# Fitting a minibinder to the helix and strand edge of a Roadblock domain

The binder covers a patch where a helix lies beside the exposed edge of a β-sheet. That surface belongs to a bacterial Roadblock/LAMTOR2 domain-containing protein. Our 85-residue minibinder lays its first helix against the target's helix and pairs its first strand with the sheet's edge.

Target sequence: MSFETILRSLVDEGKGILGAALMESDGIPIEQALAEPSDADDLLGGDLTVAGAEFGRILSEVAKASDAIGGGGVSEIVIGLARLSLVFARVEEEVVLVVALRPEGNLGQARYLMRRSLMAIRQEL

Starting binder: GDDRARKAARLADAIYEILRSLGLSGQDVRIIIYFEDDDDDDAIDIVVNPDGVEVFYTTDDDGSVFRFENDADGFAYYFYDDDDD

This is the structural model for those sequences.
Amino acid sequence: MSFETILRSLVDEGKGILGAALMESDGIPIEQALAEPSDADDLLGGDLTVAGAEFGRILSEVAKASDAIGGGGVSEIVIGLARLSLVFARVEEEVVLVVALRPEGNLGQARYLMRRSLMAIRQEL
Amino acid sequence: GDDRARKAARLADAIYEILRSLGLSGQDVRIIIYFEDDDDDDAIDIVVNPDGVEVFYTTDDDGSVFRFENDADGFAYYFYDDDDD
Repeated sequence: MSFETILRSLVDEGKGILGAALMESDGIPIEQALAEPSDADDLLGGDLTVAGAEFGRILSEVAKASDAIGGGGVSEIVIGLARLSLVFARVEEEVVLVVALRPEGNLGQARYLMRRSLMAIRQEL
Repeated sequence: GDDRARKAARLADAIYEILRSLGLSGQDVRIIIYFEDDDDDDAIDIVVNPDGVEVFYTTDDDGSVFRFENDADGFAYYFYDDDDD
């Protein structure tokens, strides 16, 4: 199963999901799927991987801070903004999955779908 | 206990500085962090607004909550135990 197919299924099944992207932890995009191009243009500038790279710095710095103080590994981060939420999940050490979610979206459902997708994604890496 | 609170405070401070560098410290932002070593019950919940930052560190084991507020003078720390209300 391709990354595109996995991401498309995630976006299509979830309610309020604007898009999903798979990227390296340094921001290099691997694949992305968007729910509706016009909606994505309004909230994401038409490219979730750009927003993911900018806010993914928070994930990297949080992981560094946690390591520095002897904390556990960070598995997920949710960043809730005024008009959308970005949900990050670690696929592997250098690969992250990001989902953009509308304010009316269901965070619990999005997290569930992402965790389920992690299994399929890991098999393709 | 005290070690978890210290870790949460340092992490909240680091996140706040990142938000400042991105120009987000004056906006309503919420950040929730989940960790690999625990089940989904351990989380840090960070709420940023124009007046400051509140940080809640919640665990399933004891239900303890740590609250931090950022203002012009720095971070203030509050400890809450839901069972003691």

All structures and outcomes here are computed, and none is measured in an experiment. Each step mutates the best binder so far, called the parent sequence, and is compared with it.

## The strand's end and the first helix

Step 1. Binder E36 pairs its backbone with target G73 and forms a salt bridge with target R90. What does E36T do?

Prediction: affinity is essentially unchanged, so the parent sequence stays. Threonine keeps the pairing, adds a hydrogen bond to G73's backbone and touches target S75. The salt bridge appears replaceable.

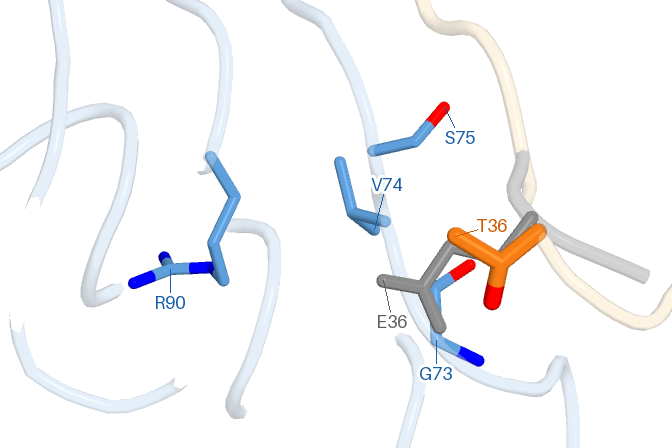
E36T near target G73, S75 and R90, with the old side chain gray, the new one orange and target residues blue. Throughout, dashed lines are the polar contacts of just the one model drawn; the discussion ignores those that don't recur across predictions.

Step 2. In the binder's first helix, K7 rests on target I69 and hydrogen-bonds to the backbone of target G70. How does K7F fare?

Prediction: affinity rises, and K7F is carried forward. The ring lies across target A65, S66 and I69, while contacts shift along the binder's helix. This largely nonpolar patch probably suits a ring better than a charged side chain.

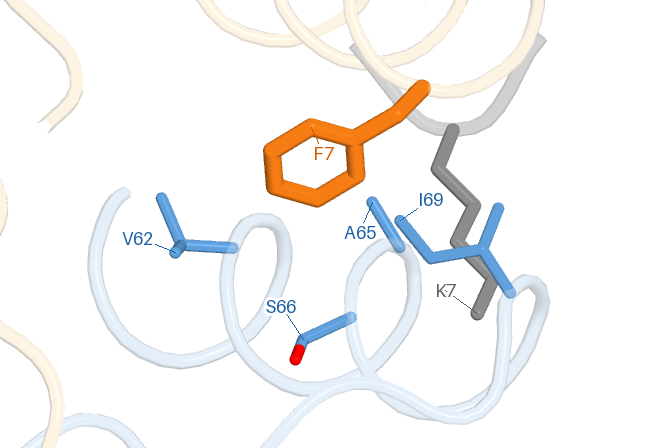
K7F near target A65, S66 and I69, with the old binder overlaid on the new pose.

Step 3. Binder R10 touches target A65. On the strand, Y34 lies against target E76 and R111, and F35 against target V74. What happens with R10Q, Y34L and F35W together?

Prediction: this is expected to be a weaker binder, and it is dropped. Q10 makes no lasting contact, L34 loses R111, and W35 adds a hydrogen bond to target S66, which binder F7 stops touching. The larger ring may crowd F7, but the mutations' effects cannot be separated.

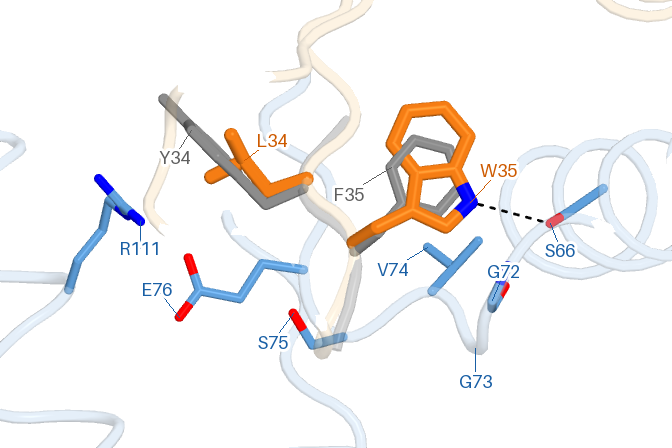
Y34L and F35W near target S66, V74, E76 and R111.

## The rim of the interface

Step 4. Farther along the binder's helix, S21 hydrogen-bonds to target R57. Does S21D change anything?

Prediction: affinity holds level, and serine stays. Aspartate forms a salt bridge with R57, perhaps gaining little because water competes for both charges.

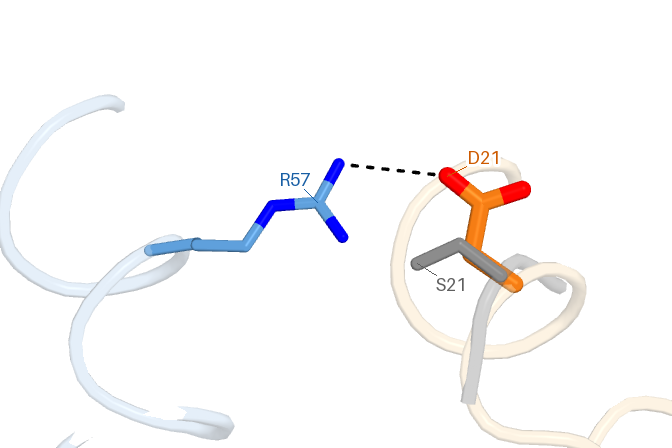
S21D beside target R57.

Step 5. D42, on the binder's second strand, has no consistent contact with the target. What comes of D42Y?

Prediction: the mutation is computed to be neutral and is not kept. Tyrosine rests on target loop residue G71 and hydrogen-bonds to its backbone. Elsewhere, contacts are both gained and lost, which may offset any benefit.

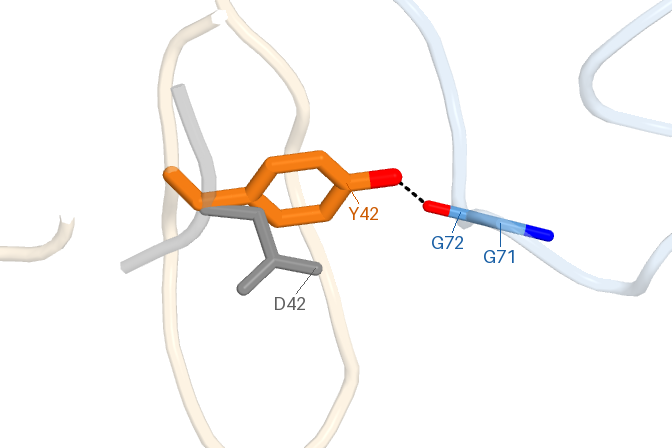
D42Y beside target G71 and G72.

Step 6. Binder A14, in the helix, touches target E61. On the strand, R30 pairs its backbone with target G80, and I31 contacts target I58 and I79. How do A14I, R30E and I31V work together?

Prediction: the trio is computed to be favorable and joins the parent sequence. I14 still touches E61, E30 keeps the pairing, and V31 retains only I79. Binder I15 shifts from target I58 to V62, so the helix may sit better, though no single mutation can take the credit.

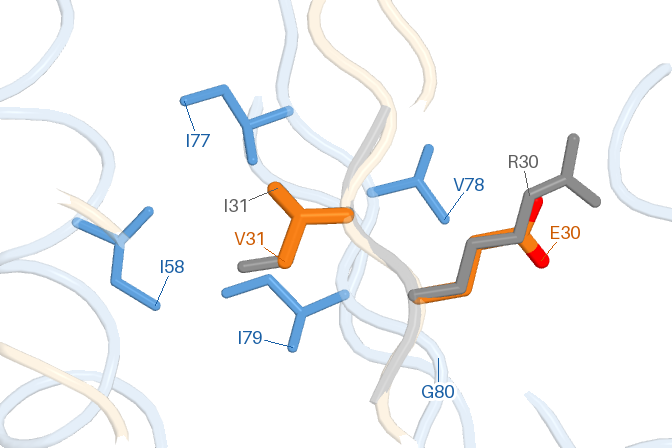
I31V and R30E near target I58, I79 and G80.

Step 7. Binder D42 still makes no regular contact with the target. What does D42Y do in this parent sequence?

Prediction: affinity rises, and Y42 is adopted. Tyrosine meets target G71 as in step 5, and binder F35 reaches target V62 and S66. The same mutation was neutral earlier, so its value seems to depend on the surrounding packing.

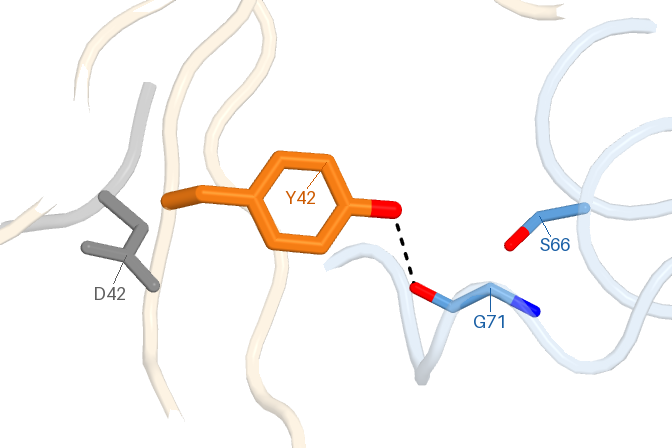
D42Y near target S66 and G71.

## The paired strands

Step 8. Binder V31 sits against target I79. What follows from V31T, which swaps a methyl group for a hydroxyl?

Prediction: affinity hardly moves, so valine remains. Threonine only grazes target I58, I77, V78 and I79, suggesting that tight packing here is not essential.

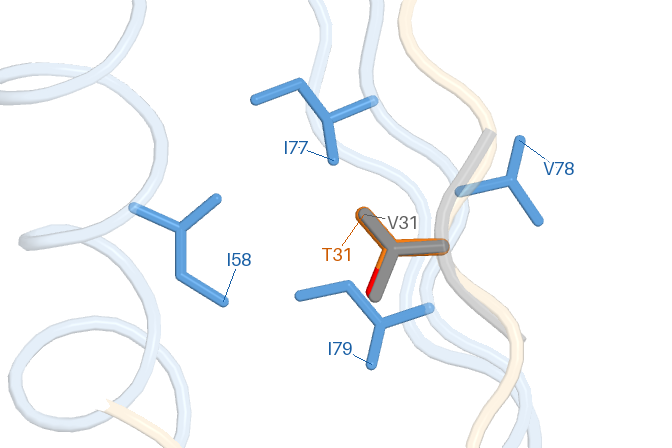
V31T among target I58, I77, V78 and I79.

Step 9. Binder Y34 forms backbone hydrogen bonds with target S75 and E76, and its ring lies against E76 and target R111. What is the effect of Y34S?

Prediction: binding is expected to be about as strong, and the parent sequence stands. Serine loses the ring's contacts but keeps the backbone bonds, which are probably this position's main contribution.

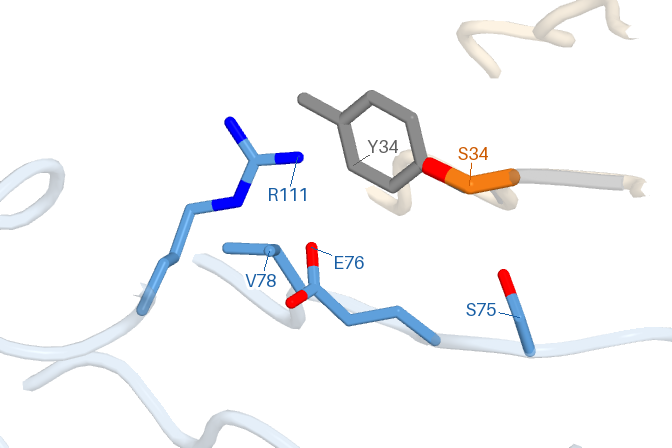
Y34S near target S75, E76 and R111.

Step 10. Binder E30 pairs with target G80, I33 nestles against target V62, V74 and I77, and Y34 covers target E76 and R111. What about E30M, I33F and Y34E?

Prediction: affinity falls, and all three are discarded. M30 keeps the pairing, while F33 trades V74 for target I58. E34 forms a salt bridge with R111 but sits close to the like-charged E76. Repulsion or the bulkier ring could be responsible.

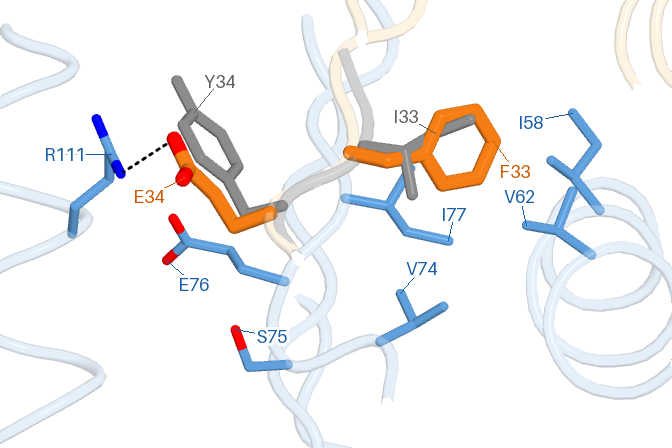
Y34E and I33F near target I58, V62, E76, I77 and R111.

Step 11. Binder E36 pairs with target G73 and now leans on target S75. How does E36Y compare?

Prediction: tyrosine is computed to be unfavorable, so glutamate stays. The pairing survives, and the packing moves from S75 to G73. Since threonine was tolerated earlier, a large ring may fit poorly here, though the contacts show no clear cause.

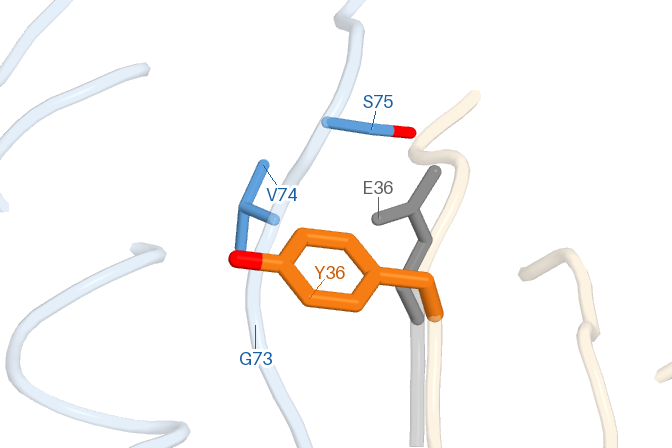
E36Y beside target G73, V74 and S75.

## The helix face and the binder's tails

Step 12. Helix residue L11 of the binder touches target V62. Does its isomer, introduced by L11I, behave differently?

Prediction: I11 is expected to give a stronger binder and enters the parent sequence. It touches the same V62, so the contacts do not explain the gain. Branching nearer the backbone may give a closer fit.

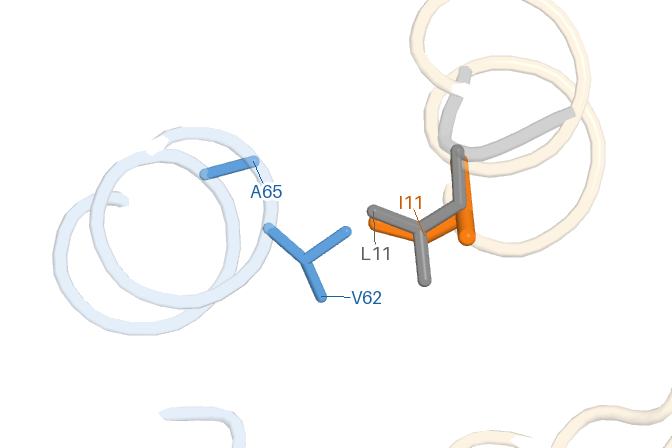
L11I near target V62 and A65.

Step 13. D2, at the binder's N-terminus, has no stable contact with the target. What does D2E bring?

Prediction: affinity stays about level, and the mutation is left out. Glutamate carries the same charge and also stays clear of the target.

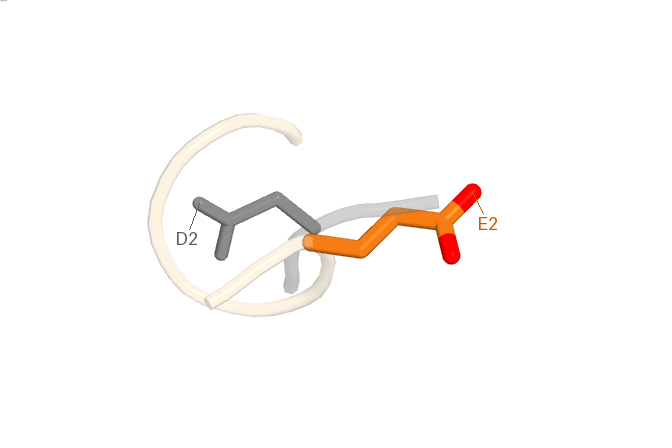
D2E, with no target residue close enough to draw.

Step 14. D82, in the binder's acidic C-terminal tail, is likewise off the interface. Does D82S matter?

Prediction: the change is computed to be neutral, and D82 remains. Serine finds no partner either, so this charge probably matters little to the target.

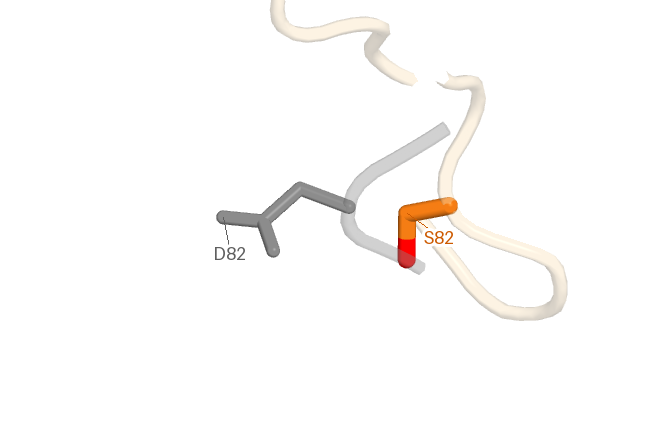
D82S, with the old binder overlaid on the new pose and no target residue close enough to draw.

## Between the target's helix and strand

Step 15. Binder F35 touches V62 and S66 on the target's helix and V74 on its strand. What happens with F35V?

Prediction: affinity falls sharply, and phenylalanine is retained. Valine touches only target G72, and binder Y42 loses its packing on target G71. The ring probably fills a groove that valine is too short to span, and may also support Y42.

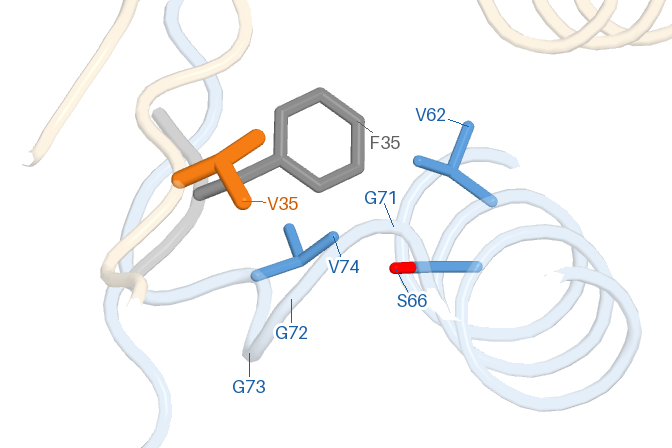
F35V near target V62, S66, G71, G72 and V74.

Step 16. Binder F7 lies on target S66 and I69, I11 on target V62, and E36 on target S75. How do F7W, I11V and E36D fare?

Prediction: a weaker binder is expected, so the parent sequence is unchanged. W7 adds target A65, but V11 scarcely reaches V62, D36 leaves S75, and binder F35 loses S66. Looser packing is a plausible cause, though no mutation is isolated.

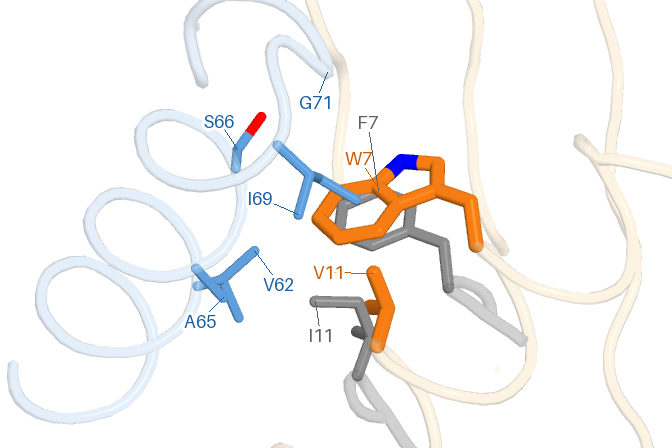
F7W and I11V near target V62, A65, S66 and I69.

## What this target wants

The best design comes from step 12 and carries K7F, L11I, A14I, R30E, I31V and D42Y. It is predicted to bind far more strongly than the starting binder, with a confidently modelled interface.

Final binder: GDDRARFAARIADIIYEILRSLGLSGQDVEVIIYFEDDDDDYAIDIVVNPDGVEVFYTTDDDGSVFRFENDADGFAYYFYDDDDD

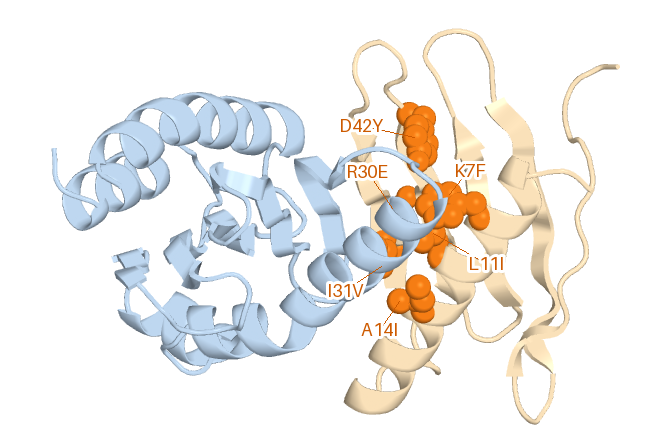
The final complex, with the target pale blue, the binder pale orange and side chains that differ from the start as orange spheres.

The predictions favor a binder strand whose backbone, at positions 30, 32, 34 and 36, pairs with the target's edge from G73 to G80. Position 34 tolerates a small side chain, and 31 a small polar one. Isoleucine at 33 meets target V74 and I77, while phenylalanine at 35 spans target V62, S66 and V74.

On the binder's helix, they favor a nonpolar face: phenylalanine at 7 against target S66 and I69, and isoleucine at 11 against target V62. Binder I15, I18 and L22 continue that face toward target F55, though these positions are untested. Tyrosine at 42 can help by covering target G71, depending on the rest of the interface.

The predictions argue most strongly against shrinking F35 to valine, and also against tyrosine at 36. Tryptophan at 7 or 35, phenylalanine at 33 and glutamate at 34 are suspect, but appear only in combinations. Adding a salt bridge at 21 or making the small changes tried in the tails brings no computed gain.